Interviewer: The target is the lasso peptide biosynthesis B2 protein from Acidicapsa.

Target sequence: MRDLLLFLEAYARLIGHDLFLSKNGLAALHGAIKRYPLRSRRRQSISIEHMSYLVDLACAFYPKRAMCLQRSAVLVKMLRRHGVPALLVIGAQKLPFRAHAWVEVEGKIINDRLALRETFLVMEVC

Starting nanobody: QVQLQESGGGLVQPGGSLRLSCAASGTTIRDRYMGWYRQAPGKERELVASISSDDIKMYAESVEGRFTISRDNVKNTLYLQMNSLKPEDTAMYYCRDYNSRSWGQGTQVTVSS

Designer: All structures and outcomes here are computed predictions, with none confirmed by experiment.

Interviewer: With each chain numbered sequentially, the first trial changes binder Tyr33 to Arg in CDR1 and Ser52 to Leu in CDR2. What happens?

Designer: The variant is predicted to bind far worse. Tyr33 originally rests against target Glu106, and Ser52 grazes target Leu87. Afterwards the model cannot place the binder reliably, so there is no evidence that arginine pairs with that glutamate.

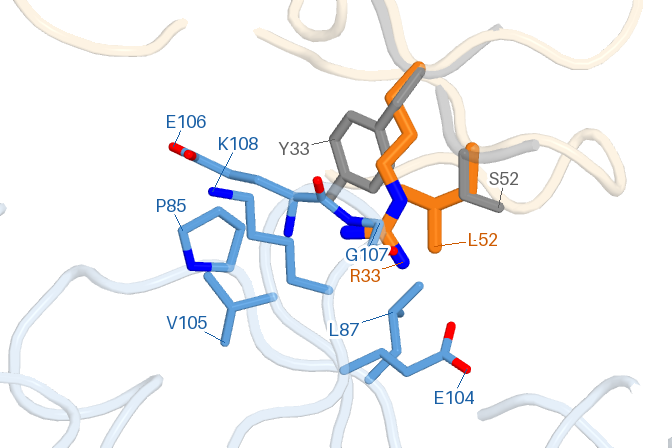
Tyr33 to Arg and Ser52 to Leu are overlaid on the earlier pose near target Leu87 and Glu106, with old side chains gray, new ones orange and target residues blue. Here and below, any dashes link polar atoms that lie close in one sampled model; only those that persist from model to model count as bonds in the text.

Interviewer: What about binder Asp31 to Gly in CDR1, with Tyr98 to His in CDR3?

Designer: It ranks about level, so the starting sequence remains the working design. The pose shifts, but position 31 has no steady contact either way, and the histidine ring lies against target Glu106 as tyrosine does.

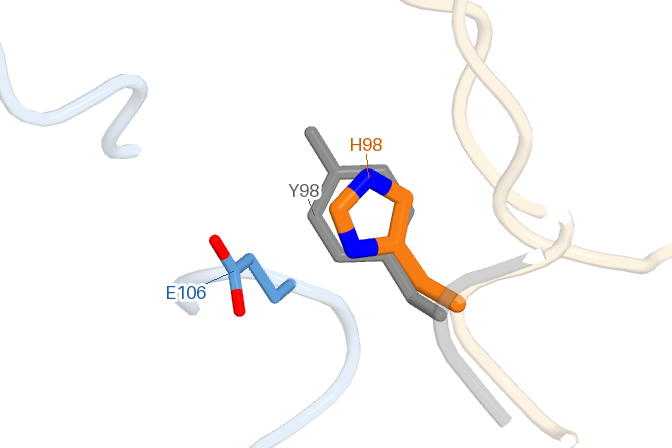
Tyr98 to His is shown beside target Glu106.

Interviewer: And Asp54 to Pro with Tyr59 to Val, in the binder's CDR2?

Designer: That ranks far lower, with no dependable pose. Asp54 forms a salt bridge with target Arg117 and touches target Val125, while Tyr59 brushes target Leu38. Proline removes the charge and restricts the backbone, which may matter, though either substitution could be responsible.

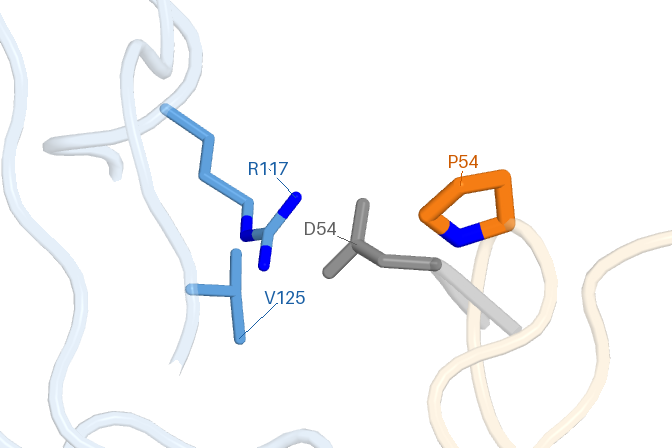
Asp54 to Pro is overlaid on the earlier pose near target Arg117 and Val125.

Interviewer: How does the binder fare with Asp54 to Glu, Ile56 to Phe and Met58 to Phe?

Designer: It is far less likely to bind, by the model. Ile56 normally sits on target Leu87 and Val125, and Met58 among target Leu38, Arg80, Pro85 and Leu87. Two rigid rings may crowd this largely hydrophobic surface, and the longer acid may fit poorly, but no reliable pose shows this.

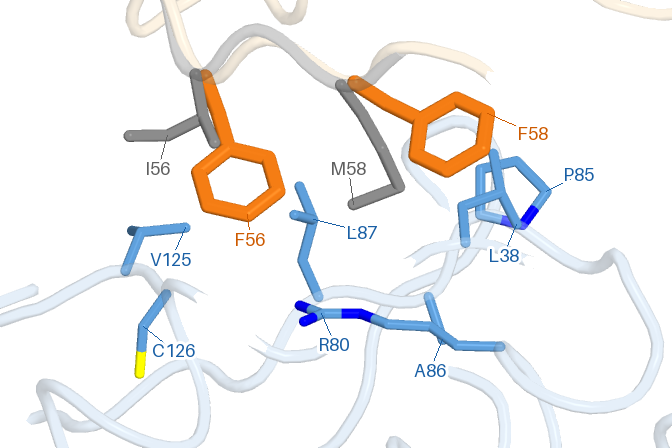
Ile56 to Phe and Met58 to Phe are overlaid on the earlier pose near target Leu38, Leu87 and Val125.

Interviewer: What follows from binder Met58 to Leu and Tyr98 to Lys?

Designer: The ranking hardly moves, and the pair is not kept. Leucine, hydrophobic and similar in size, meets the same target residues as methionine. Lys98 only skims target Glu106, despite their opposite charges. Binder Tyr33 gains contact with target Pro85, and binder Tyr59 a backbone hydrogen bond with target Leu38, without net benefit.

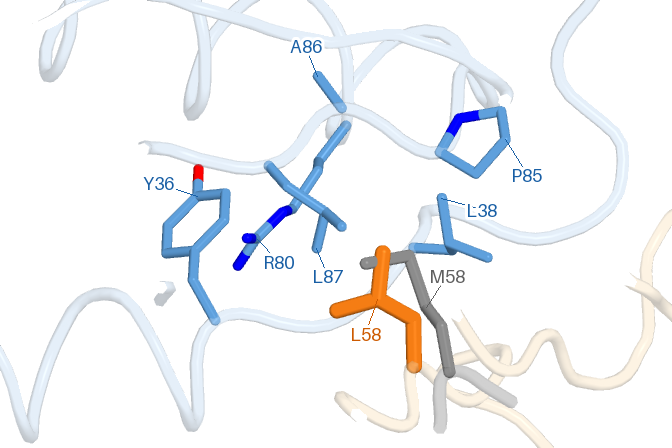
Met58 to Leu is shown among target Leu38, Arg80, Pro85 and Leu87.

Interviewer: Next are binder Tyr33 to Asp and Tyr98 to Leu.

Designer: This scores far below the working design. Both tyrosines lean on target Glu106, and without them the placement becomes uncertain. Losing the rings and putting an acid near that glutamate are both plausible causes.

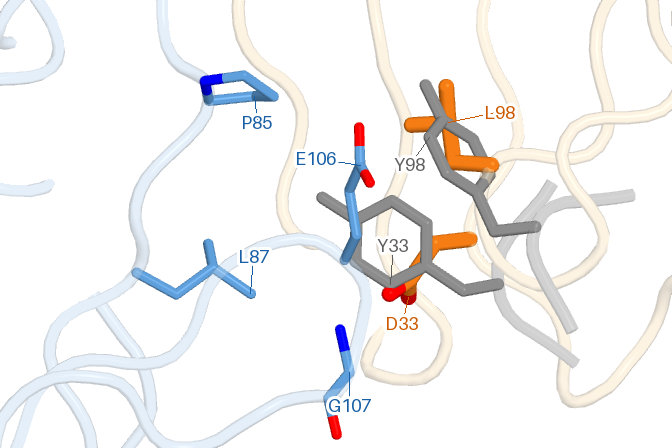
Tyr33 to Asp and Tyr98 to Leu are shown near target Pro85 and Glu106.

Interviewer: What of binder Tyr33 to Phe, Ile56 to Thr and Tyr98 to Leu?

Designer: Predicted binding is far worse, and no convincing pose emerges. Beside target Glu106, position 33 loses its hydroxyl and 98 its ring, while threonine offers less hydrophobic surface to target Leu87 and Val125. Any of these could contribute.

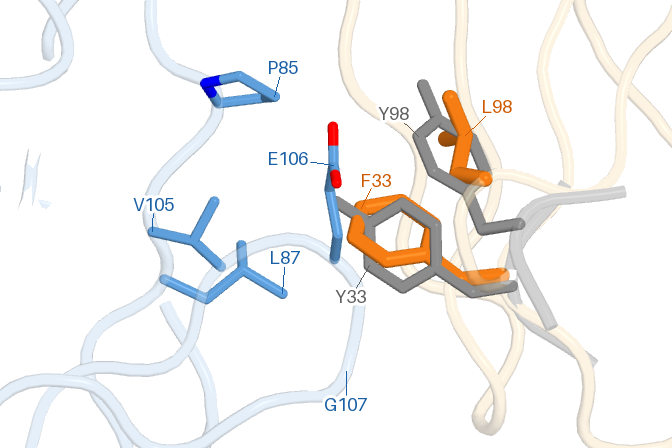
Tyr33 to Phe and Tyr98 to Leu are overlaid on the earlier pose around target Glu106.

Interviewer: And binder Tyr33 to Gly with Ser52 to Gly?

Designer: It ranks far lower and cannot be placed with confidence. The glycines remove the side chains that reach target Glu106 and Leu87, and may loosen the loops. These trials together suggest that Tyr33 matters, although none changes it alone.

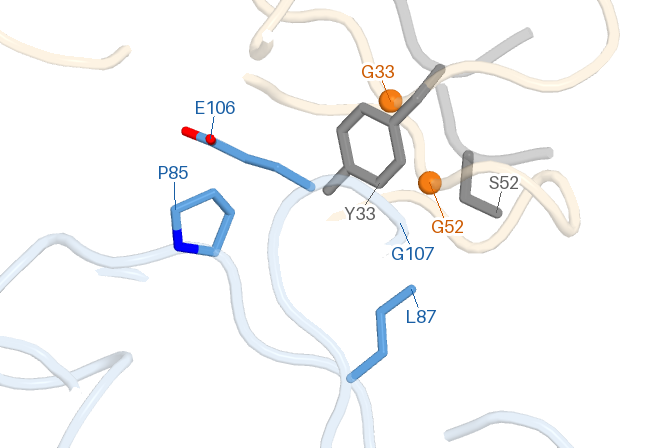
Tyr33 to Gly and Ser52 to Gly are shown near target Leu87 and Glu106.

Interviewer: How about binder Asp54 to Phe with Tyr98 to Lys?

Designer: By the model, binding is far less likely, and the pose is unresolved. Lys98 is tolerated alongside Leu58, so suspicion falls on Phe54, which gives up the salt bridge to target Arg117 and offers no polar group in return.

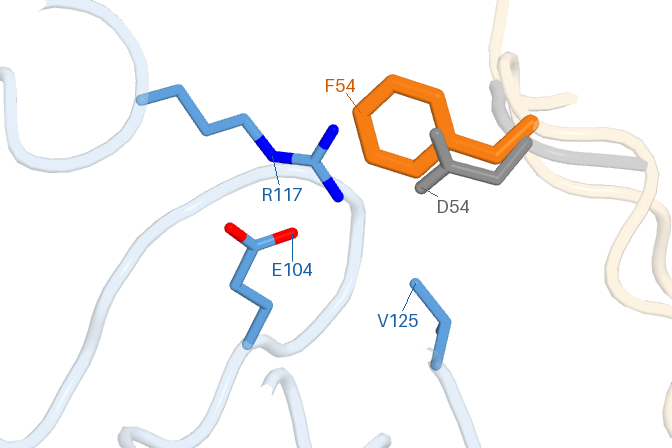
Asp54 to Phe is overlaid on the earlier pose near target Glu104, Arg117 and Val125.

Interviewer: What do binder Asp54 to Tyr, Ile56 to Glu and Met58 to Leu do?

Designer: The combination is predicted to bind better and becomes the working design. Asp54, despite its salt bridge, sits near the like charge of target Glu104. Tyrosine instead hydrogen bonds to that glutamate and lies against it and target Val122 and Val125. Glu56 retains isoleucine's contacts and adds a salt bridge with target Lys34, while Leu58 here touches only target Pro85. Relieved repulsion and new polar pairings probably help, but no single substitution can take the credit.

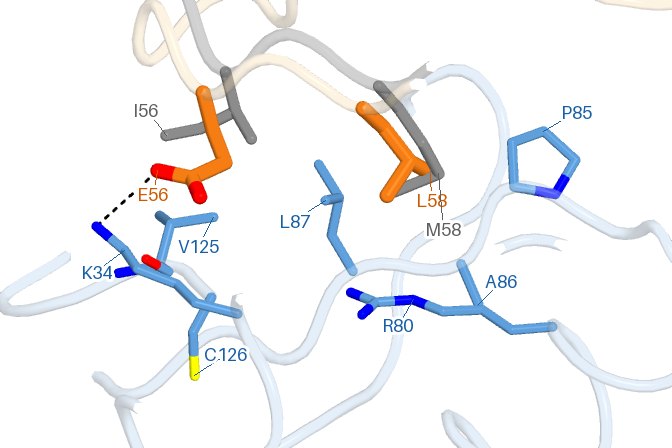
Ile56 to Glu and Met58 to Leu are shown near target Lys34, Pro85, Leu87 and Val125.

Interviewer: From there, what about binder Tyr54 to Thr and Glu56 to Ile?

Designer: The result scores far below the working design, with no trustworthy pose. Threonine is probably too short to span target Glu104, Val122 and Val125, and isoleucine cannot form the salt bridge with target Lys34.

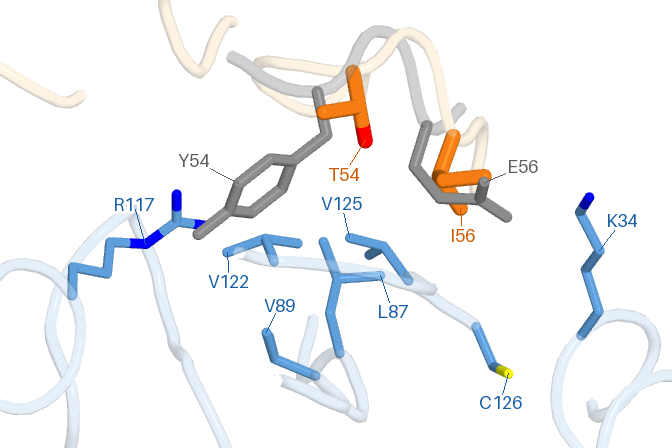
Tyr54 to Thr and Glu56 to Ile are shown near target Lys34, Val122 and Val125.

Interviewer: And binder Tyr54 to Gln with Tyr59 to Asn?

Designer: That ranks far lower, and its placement is uncertain. Glutamine can hydrogen bond, but lacks the broad ring that covers the target's valines. This may explain the loss, though replacing Tyr59, which lightly touches target Leu38, could contribute.

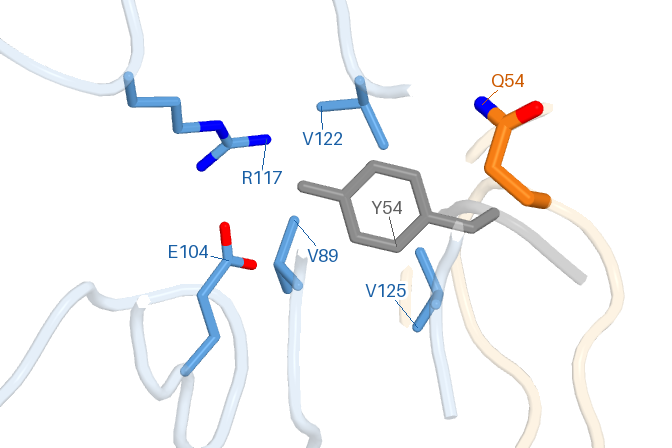
Tyr54 to Gln is overlaid on the earlier pose near target Glu104, Val122 and Val125.

Interviewer: What happens with Arg32 to His in the binder's CDR1 and Lys57 to Pro in its CDR2?

Designer: The variant ranks higher, and both substitutions join the working design. Neither position has steady contact with the target before or after, so their contacts do not explain it. Proline might stiffen the backbone between binder Glu56 and Leu58, but that is conjecture.

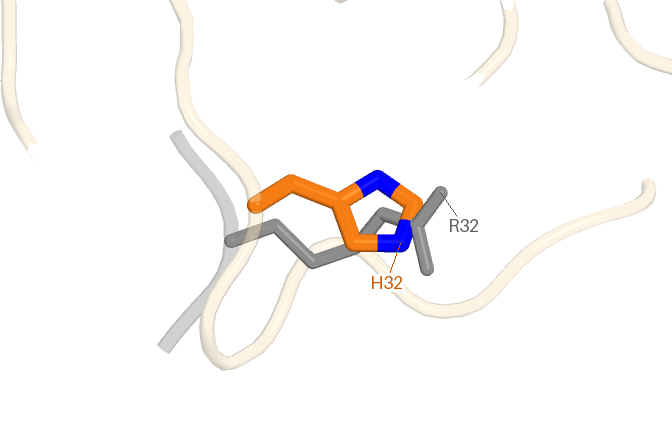
Arg32 to His is shown with no target residue close enough to draw.

Interviewer: Next come binder Asp31 to Gly and Tyr54 to Ser.

Designer: This is predicted to bind far worse, without a reliable pose. In the working design, Tyr54 now covers target Val89, Val122 and Val125 and hydrogen bonds to target Glu104 and Arg117. Serine has a hydroxyl but little reach. Since Asp31 makes no steady contact and Gly31 is tolerated in an earlier trial, losing tyrosine is the likelier cause.

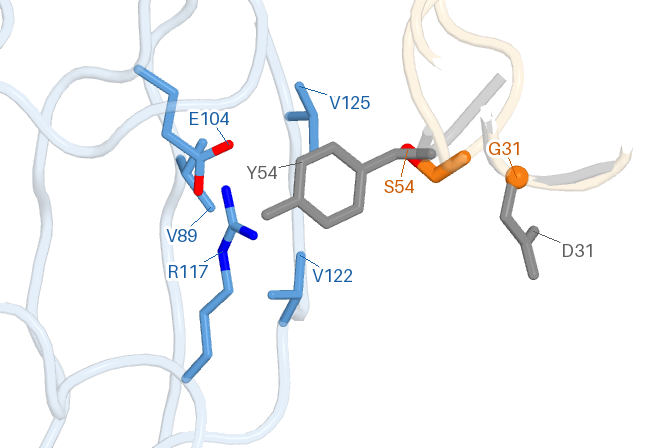
Tyr54 to Ser and Asp31 to Gly are overlaid on the earlier pose, with target Val89, Glu104 and Arg117.

Interviewer: What about binder Asp55 to Gly, Glu56 to Lys and, in CDR3, Asn99 to Asp?

Designer: It scores below the working design and is dropped. Lys56 still touches target Val125, but the salt bridge with target Lys34 is gone. That charge reversal is the likely reason, since positions 55 and 99 have no lasting contact in either form.

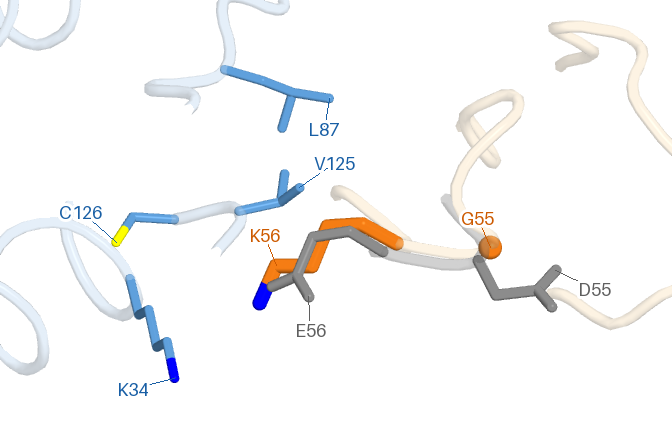
Glu56 to Lys and Asp55 to Gly are shown with target Lys34, Leu87 and Val125.

Interviewer: And binder Tyr98 to His with Asn99 to Asp?

Designer: The model finds this more likely to bind, and both are carried forward. Histidine keeps tyrosine's contact with target Glu106, and position 99 still has no steady partner, so the contacts offer no clear reason. Each substitution appears earlier without a gain, suggesting that context matters.

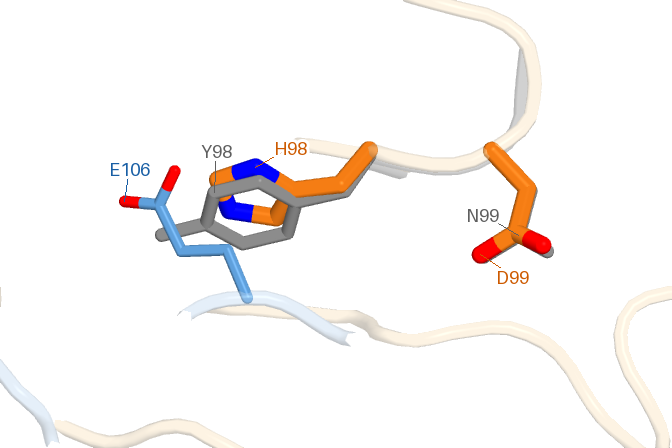
Tyr98 to His and Asn99 to Asp are shown with target Glu106.

Interviewer: How do binder Glu56 to Tyr and Leu58 to Ile fare?

Designer: They rank far lower. Tyr56 lies against target Leu87, Val125 and Cys126 but forfeits the salt bridge with target Lys34. Leu58 by now reaches target Leu38, Arg80, Pro85 and Leu87, whereas isoleucine, branching nearer the backbone, misses Arg80. The added ring contacts apparently cannot offset these losses.

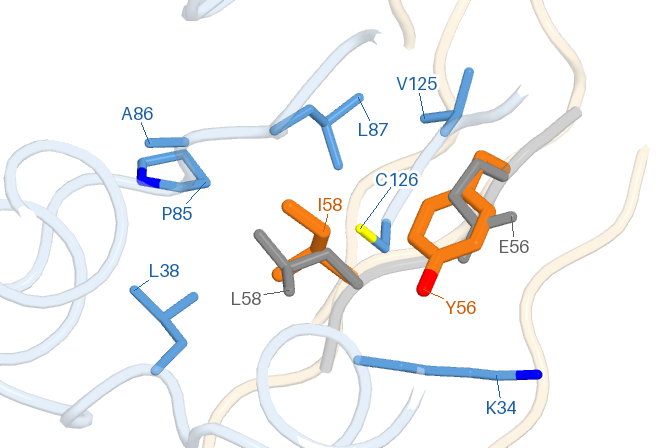
Glu56 to Tyr and Leu58 to Ile are shown near target Lys34, Leu38, Leu87 and Cys126.

Interviewer: Which design is best overall?

Designer: It carries Arg32 to His, Asp54 to Tyr, Ile56 to Glu, Lys57 to Pro, Met58 to Leu, Tyr98 to His and Asn99 to Asp. It ranks far higher than the start, with moderate confidence in its predicted interface.

Final sequence: QVQLQESGGGLVQPGGSLRLSCAASGTTIRDHYMGWYRQAPGKERELVASISSYDEPLYAESVEGRFTISRDNVKNTLYLQMNSLKPEDTAMYYCRDHDSRSWGQGTQVTVSS

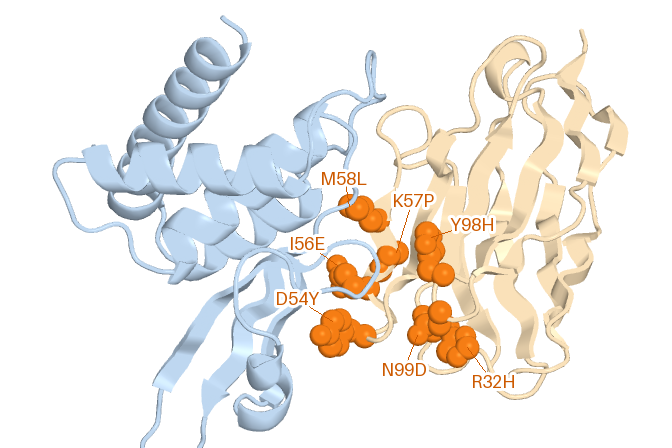
The final complex shows the target in pale blue and the binder in pale orange, with side chains that differ from the start as orange spheres.

Interviewer: What does this target want from a binder?

Designer: The predictions favor a CDR2 that combines hydrophobic contact with matched polar groups. That means tyrosine at 54 to cover target Val89, Val122 and Val125 and hydrogen bond to target Glu104, glutamate at 56 to pair with target Lys34, and leucine or methionine at 58 for the patch around target Pro85.

Binder Tyr33 and His98 rest on target Glu106. In the binder's unvaried framework, Leu47 meets target Pro85, while Glu61 makes a backbone hydrogen bond with target Leu38 and a salt bridge with target Arg39. Binder His32, Pro57 and Asp99 accompany gains without steady contacts.

Because substitutions come in groups, the cautions are inferences, but the predictions argue against replacing Tyr33, using a side chain at 54 that lacks tyrosine's ring or hydroxyl, giving up the acid at 56, or placing phenylalanine or isoleucine at 58.